# Editing a nanobody against a Ferrimicrobium DUF4280 protein

Target, a DUF4280 domain-containing protein from Ferrimicrobium: MASPPVVSEATCMCSFGLAPAVIQIPPVTGVTIEGRPAATIMNSMIDNIPTFDMCSTLSNPEVAAATAAKLGVMTPMPCVPVLSPWIPVSTTLIGGQPALVAGSTCLCAYGGVVEITFPGTTGVVL

Starting nanobody: EVQLVESGGGLVQPGRSLTLSCAASGFTGSNYADGWYRQAPGKQRELVAAIYDRSTYYADSVKGRFTISRDNAKNSIYLQMNSLRPEDTALYYCARIWRDSSGGFVSVWGQGTQVTVSS

Folding the sequences together gives this model.
């Protein structure tokens, strides 16, 4: 099964996030697809995915502390994601790293699941 | 060197349960994700479940039936497989992924354990 590759300006969403994130891929690998830098599974650092706006899980220490301060009323806090590499599903390599493709997920240390919502490409599959 | 060794596969009847185990050794780092993959003959390898710190992921085909867990004291990863179906028949692999000190991606894969679900 082939899947569309992910490129810079793709979008993703965390299961505990308030808003989707736009994925920023620096052009350092030199590989582009449909005119934009291609993503790999390593592109889940803060420079690539800075925030999902707010985080709403008690597994986030900031959320837990804020919620405790409000006597148990769920109190979301600004999202600062702590992400695994994207979980590899494609065997295609870009710059020696597995390509990031539509349908990929990565995990946040605070319990969230991050999924690609739009890969940024429409005319290519890997 | 980092090694992963799977065990617990076998032949079982539909509707029964199995627990797969993955023993990790030689790993001294932190901030890693573990996953279970499966591959049936003639099919592409697929991600079944993953775990990273407090987060877990399940493929839609196994949600509610399979549970991934990790015992850090034993450096072991488990896959509890309940309500097994013939379509779960596959070679199951565990994998560990992390970022090395240079920021690069590293993965280690086990050799796999066979699960066969048939009458």
């Amino acid at each position: 099964m082939a899947s569309p590759p992910v490129v810079s300006e793709a979008t993703c969403m965390c299961s505990f996030g308030l808003a989707p994130a736009v994925i920023q891929i620096p052009p350092v690998t030199g590989v582009t697809i449909e005119g934009r830098p291609a993503a790999t599974i390593m592109n889940s650092m803060i420079d690539n995915i800075p925030t999902f706006d707010m985080c709403s899980t008690l597994s986030n220490p900031e959320v837990a502390a804020a919620t405790a301060a409000k006597l148990g009323v769920m109190t979301p806090m600004p999202c600062v994601p702590v992400l695994s590499p994207w979980i590899p599903v494609s065997t295609t390599l870009i710059g020696g790293q597995p390509a990031l493709v539509a349908g990929s997920t990565c995990l946040c240390a605070y319990g969230g699941v991050v999924e690609i919502t739009f890969p940024g490409t429409t005319g290519v599959v890997l | 060197e980092v090694q992963l060794v799977e065990s617990g596969g076998g032949l079982v009847q539909p509707g029964r349960s199995l627990t797969l185990s993955c023993a990790a050794s030689g790993f001294t780092g932190s901030n890693y994700a573990d996953g279970w993959y499966r591959q049936a003959p003639g099919k592409q390898r697929e991600l079944v479940a993953a775990i990273y710190d407090r987060s877990t992921y399940y493929a839609d085909s196994v949600k509610g039936r399979f549970t991934i867990s990790r015992d850090n004291a034993k450096n072991s990863i488990y896959l509890q497989m309940n309500s097994l179906r013939p379509e779960d028949t596959a070679l199951y692999y565990c994998a560990r992924i992390w970022r090395d000190s240079s920021g690069g991606f590293v993965s280690v894969w086990g050799q796999g354990t066979q699960v066969t679900v048939s009458s």

Residues are numbered sequentially along each chain, without an antibody numbering scheme. The nanobody's CDR2 lies against the strands and connecting loop formed by target residues T105 to G112, and also reaches L83 and S84. CDR3 meets target loops carrying I41, M42, M45 and P85. Target I87 and P88 touch both CDR and framework residues.

All structures and outcomes here are computed rather than measured, with each edit's effect inferred from how a predictive model rates the interface. Every step edits the parent sequence, meaning the best nanobody so far.

## 1. D53L

In CDR2, D53 rests against target A109. What happens when leucine replaces it?

Prediction: Modelled affinity decreases sharply, and the nanobody has no reliable placement. Leucine would seem a reasonable neighbor for alanine, so this contact does not explain the loss.

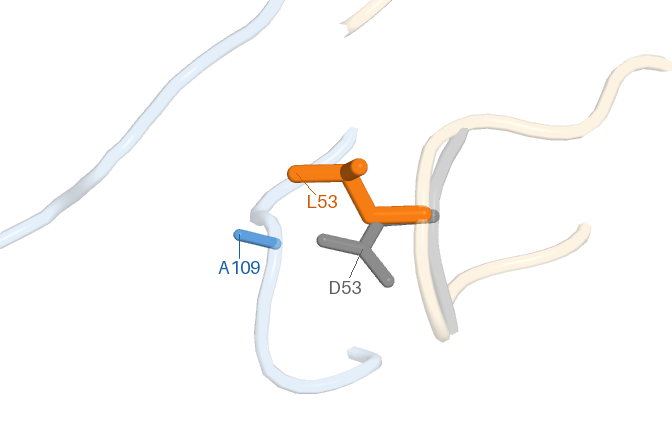
D53L beside target A109, with the old side chain gray, the new one orange and the target blue. In every panel, a dashed line is a polar contact in that particular model; the text follows the consensus of the predictions, so the two can differ.

## 2. R54S

The backbone of binder R54 hydrogen-bonds to the backbone of target A109. How does serine fare here?

Prediction: Expected affinity decreases, and the binding geometry becomes uncertain. Serine has the same backbone groups, so arginine may contribute something else, perhaps to the loop's shape.

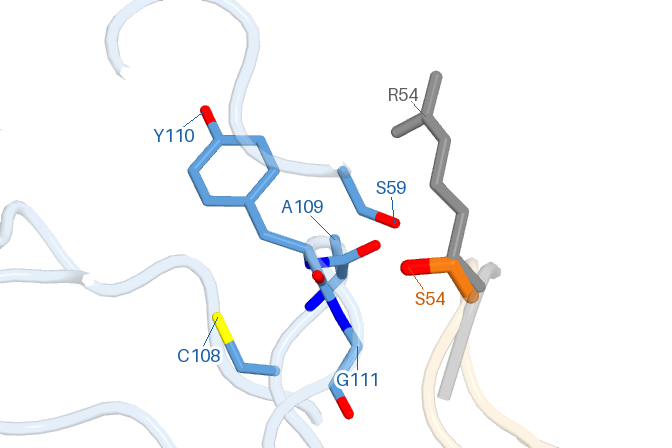
R54S overlaid on the parent pose, near target S59 and C108 to G111.

## 3. R54N

What if asparagine takes over from R54, at the same backbone bond to target A109?

Prediction: There is a large decrease in predicted affinity, with no dependable pose. Asparagine's different backbone preferences could alter the CDR2 turn, though the contacts alone give no reason.

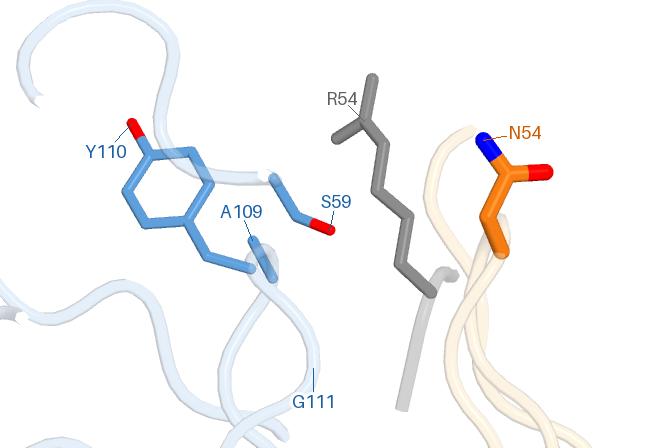
R54N with target S59, A109, Y110 and G111.

## 4. Y52T and F105L

Binder Y52 lies against target L83, S84, L107, C108 and A109, while F105 in CDR3 covers target I41, M42, P85 and P98. What follows from changing them to threonine and leucine?

Prediction: Computed affinity decreases greatly, leaving the new contacts unclear. Removing both rings probably reduces coverage of these largely nonpolar patches, but this step cannot separate the edits.

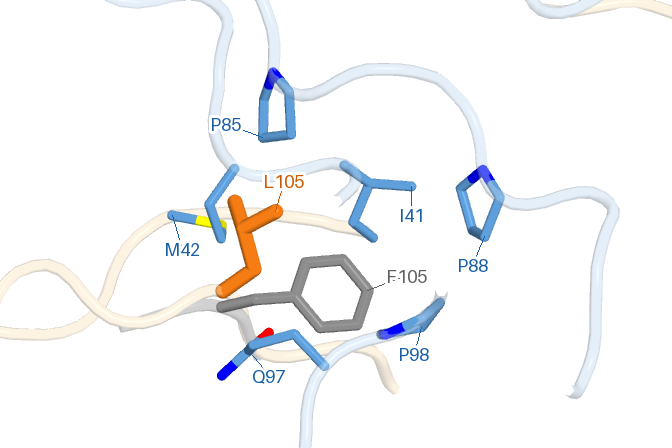
F105L overlaid on the parent pose, among target I41, M42, P85, P88, Q97 and P98.

## 5. Y52I and S55K

Binder Y52 bridges the target segments around L83 and L107. Binder S55 touches target L107 and G111 and hydrogen-bonds to the backbone of G111 and G112. How do isoleucine and lysine compare?

Prediction: Predicted affinity decreases steeply, and no clear pose emerges. Isoleucine may lack the ring's reach, lysine may be too long to fit against the target backbone, or both.

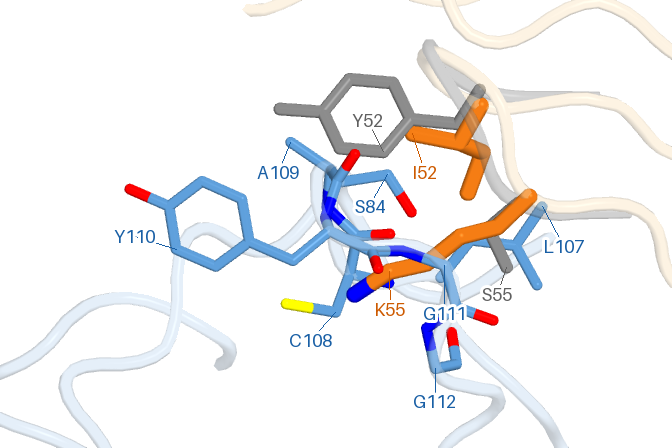
Y52I and S55K overlaid on the parent pose, with target S84 and L107 to G112.

## 6. I97L and F105R

In CDR3, I97 contacts target P85, I87 and P88, and binder F105 sits on the patch around target I41 and M42. What do leucine and arginine do in their places?

Prediction: The pair greatly decreases modelled affinity, and the complex is poorly defined. Arginine may bring a charge onto nonpolar surface, and leucine's different branching may fit the prolines less well. Neither effect is isolated.

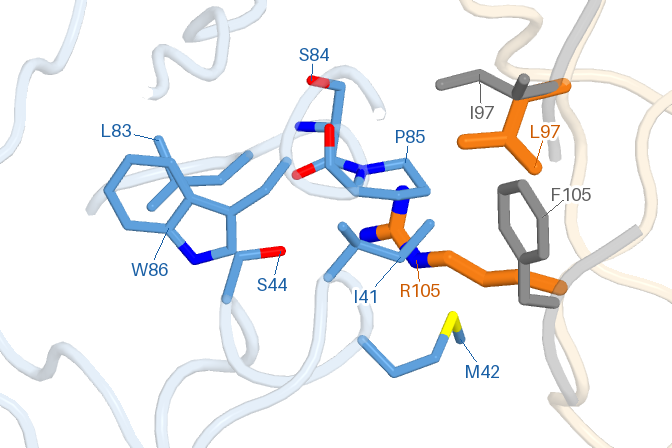
I97L and F105R overlaid on the parent pose, near target I41, M42, S44 and L83 to W86.

## 7. Y52W and S55T

Binder Y52 and S55 both touch target L107, and the serine also bonds to target G111 and G112. What is the effect of enlarging them to tryptophan and threonine?

Prediction: Expected affinity decreases markedly, without a trustworthy pose. Both edits keep similar chemistry, so added bulk at either position is a plausible cause.

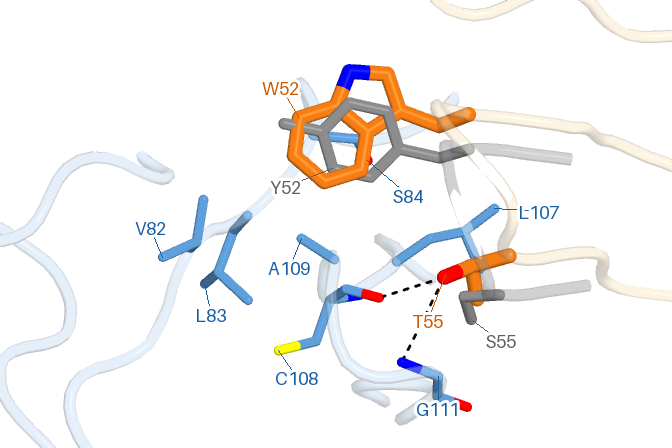
Y52W and S55T with target V82 to S84, L107 to A109 and G111.

## 8. Y52N and R54V

Asparagine replaces Y52 on the patch around target L83 and L107, and valine replaces R54 at the backbone bond to target A109. Which way does the prediction move?

Prediction: Computed affinity decreases by a wide margin, and the placement is uncertain. A small polar residue could leave the patch uncovered, while branched valine could strain the turn.

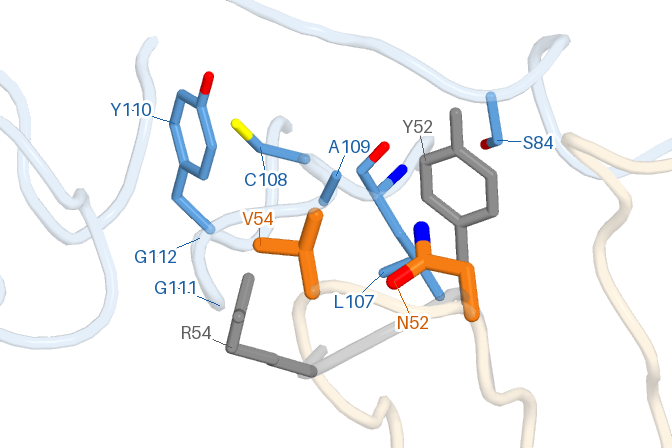
Y52N and R54V overlaid on the parent pose, with target S84 and L107 to G112.

## 9. G104W

G104 in CDR3 only grazes target M42. What happens when it becomes tryptophan?

Prediction: Predicted affinity increases, and G104W enters the parent sequence. W104 still makes only marginal contact with target M42, but binder F105 now reaches target Q97. The benefit may be indirect, since replacing flexible glycine can steady a loop.

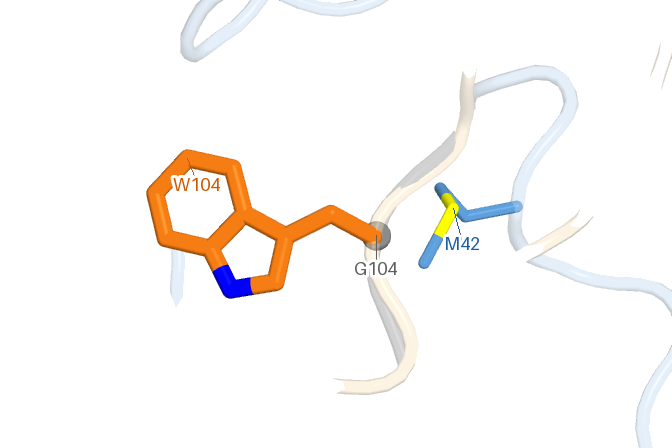
G104W beside target M42.

## 10. S55Y

Binder S55 sits against target L107 and bonds to the backbone of target G111 and G112. How does tyrosine, which also has a hydroxyl, perform?

Prediction: Modelled affinity decreases sharply, and no pose is convincing. The ring is probably too large for a position so close to the target backbone.

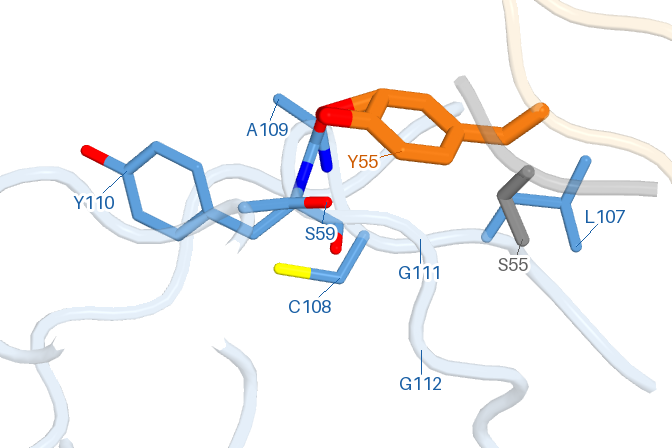
S55Y with target S59 and L107 to G112.

## 11. Y52F and D53F

Binder Y52 covers target L83, S84 and L107 to A109, and binder D53 touches that same alanine. What if both become phenylalanine?

Prediction: Expected affinity increases, and both edits carry forward. Each position keeps its partners, although binder R54 loses a hydrogen bond it made to the backbone of target S59 in the parent sequence. F52 preserves the ring, and a flat F53 may suit target A109 in a way leucine does not, but the edits are not separated here.

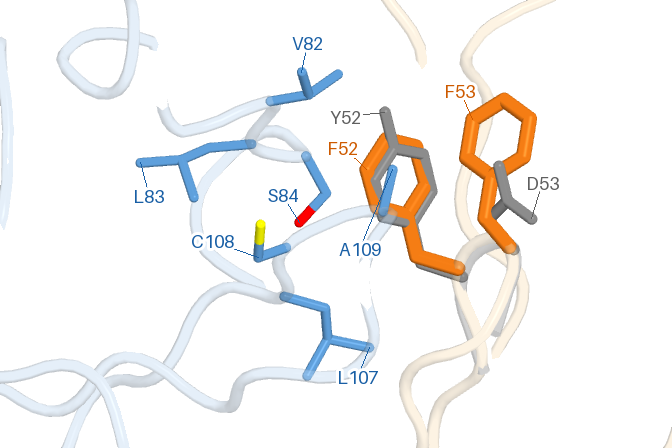
Y52F and D53F with target V82 to S84 and L107 to A109.

## 12. S55A

Alanine removes the hydroxyl from binder S55, which hydrogen-bonds to target G111 and G112. What is the result?

Prediction: The edit increases computed affinity and joins the parent sequence. A55 loses the hydrogen bonds but stays against target L107 and G111. A compact, nonpolar fit appears to matter more than those bonds.

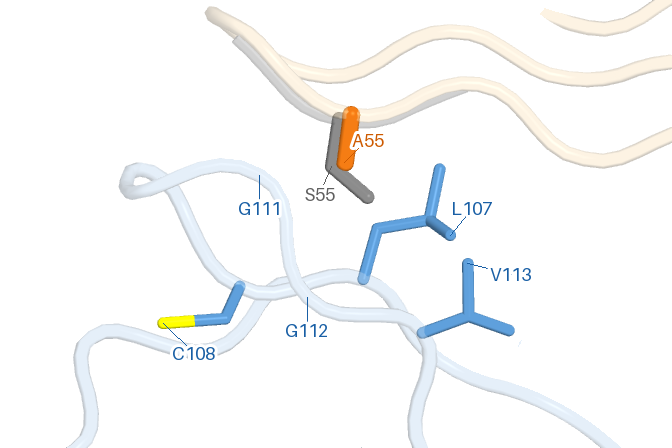
S55A with target L107, C108 and G111 to V113.

## 13. A55E

Binder A55 now nestles against target L107 and G111. How does glutamate compare?

Prediction: A large decrease in predicted affinity follows, with no reliable contacts to inspect. Glutamate probably crowds the site and puts a charge where water has little access.

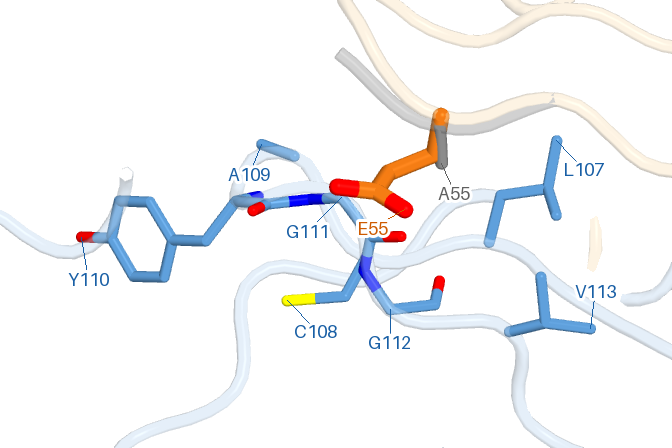
A55E overlaid on the parent pose, beside target L107 to V113.

## 14. F52Y and F105L

Binder F52 contacts target L83, S84 and L107 to A109. Binder F105 contacts target I41, M42, P85, P88, Q97 and P98. What comes of restoring tyrosine at 52 and placing leucine at 105?

Prediction: Modelled affinity increases, and both edits are kept. Y52 has the same partners as F52. L105 holds on to target I41, M42 and P85, gives up P88 and P98, and hydrogen-bonds through its backbone to Q97. Binder I97 loses contact with target I87.

Neither edit can take sole credit. Leucine appears adequate for this nonpolar patch, which suggests that Y52T is the problem in step 4, although the parent sequences differ.

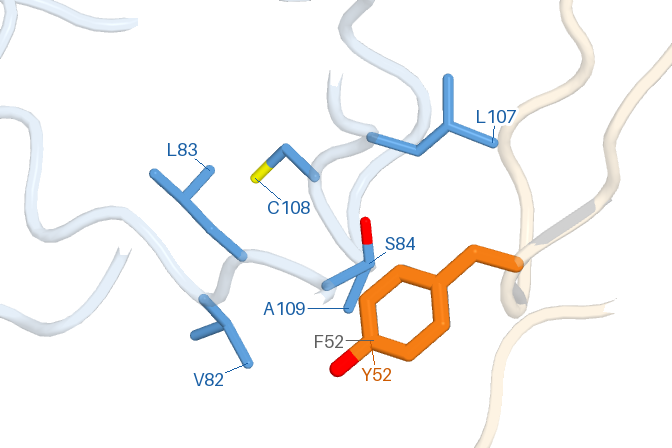
F52Y with target V82 to S84 and L107 to A109.

## 15. Y52N and Y57H

Binder Y52 covers the patch around target L83 and L107, while binder Y57 leans on target T105. How do asparagine and histidine fare?

Prediction: Expected affinity decreases greatly, and the pose is unresolved. This fits a preference for a six-membered ring at 52, though the smaller histidine may also contribute.

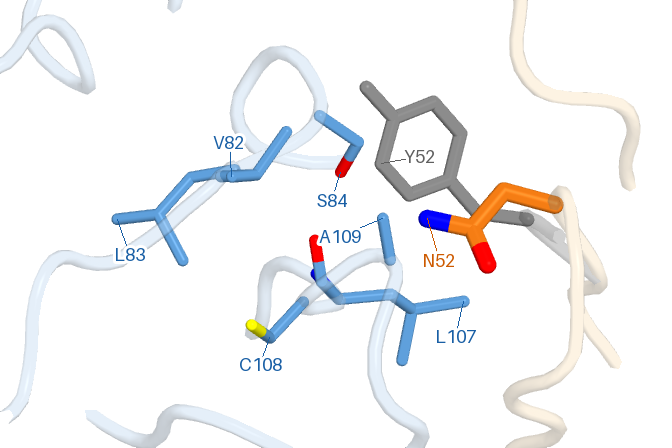
Y52N overlaid on the parent pose, with target V82 to S84 and L107 to A109.

## 16. A55Q

What does uncharged glutamine do in place of A55, against target L107 and G111?

Prediction: Computed affinity decreases steeply, with no settled placement. Glutamine fares much like glutamate, suggesting that size is an obstacle even without charge.

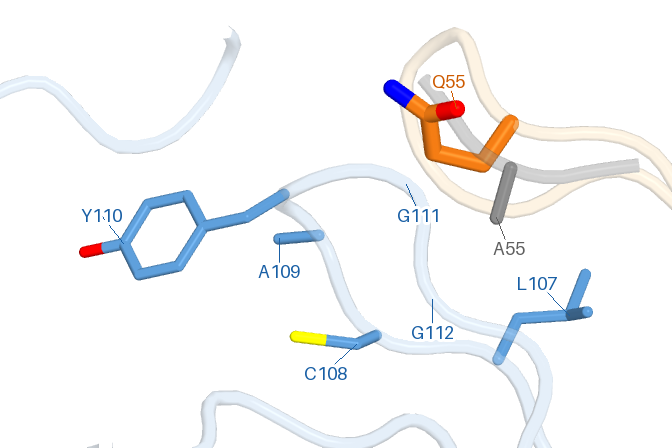
A55Q with target L107 to G112.

## 17. A55D

Aspartate is shorter than glutamate or glutamine. How does it do where A55 meets target L107 and G111?

Prediction: It strongly decreases predicted affinity and leaves the pose in doubt. Even this side chain may be too large, and its charge is likely a poor match for leucine and backbone carbonyls.

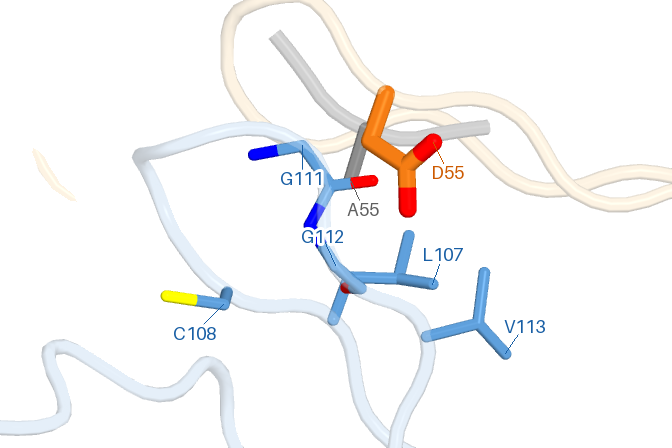
A55D with target L107, C108 and G111 to V113.

## 18. I51E

I51 in CDR2 makes only glancing contact with target L107. What happens when it becomes glutamate?

Prediction: Modelled affinity decreases sharply, and no dependable complex emerges. So slight a contact does not explain the loss. This position usually faces a nanobody's own core, so a charge may disturb the support for CDR2.

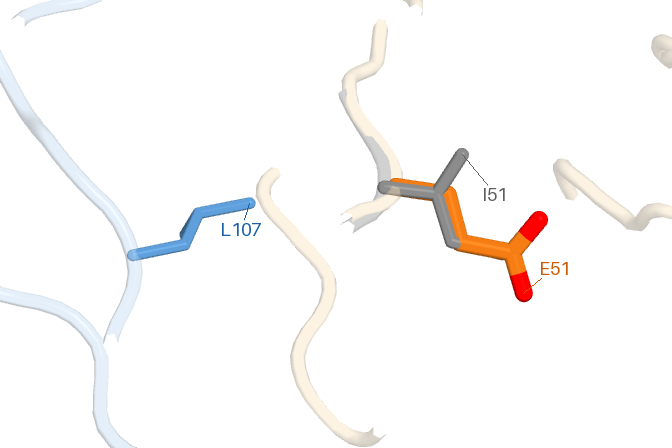
I51E overlaid on the parent pose, near target L107.

## What this target wants from a binder

The best design overall comes from step 14: EVQLVESGGGLVQPGRSLTLSCAASGFTGSNYADGWYRQAPGKQRELVAAIYFRATYYADSVKGRFTISRDNAKNSIYLQMNSLRPEDTALYYCARIWRDSSGWLVSVWGQGTQVTVSS

It carries D53F, S55A, G104W and F105L, and its predicted affinity is far higher than that of the starting nanobody, with a confidently modelled interface.

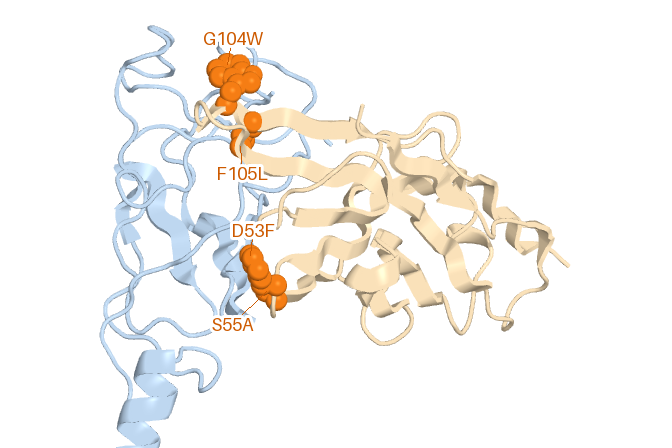
The final complex, with the target pale blue, the binder pale orange and side chains that differ from the start shown as orange spheres.

In CDR2, the predictions favor tyrosine or phenylalanine at 52, spanning target L83, S84 and L107 to A109, and a very small residue at 55, preferably alanine, against target L107 and G111. Beside target A109, they favor phenylalanine at 53, which was introduced only as part of a pair, and the original arginine at 54.

In CDR3, they favor nonpolar side chains. In the final model, binder W104 rests on target M42, G96 and Q97, and binder L105 on target I41, M42 and P85. Binder I97 covers target P85 and P88, while CDR2's Y57 meets target T105; neither was edited alone.

Other contacts remain untested. Binder R99 hydrogen-bonds to target M42 and S44 and touches M45, binder Y37 bonds to the backbone of target P88, binder L47 and A50 meet target I87, and binder Q44 touches target M1.

The predictions argue against bulky or charged residues at binder position 55, leucine at 53, serine or asparagine at 54, and glutamate at 51. With less certainty, because the edits came in pairs, they also disfavor tryptophan or non-aromatic residues at 52 and arginine at 105.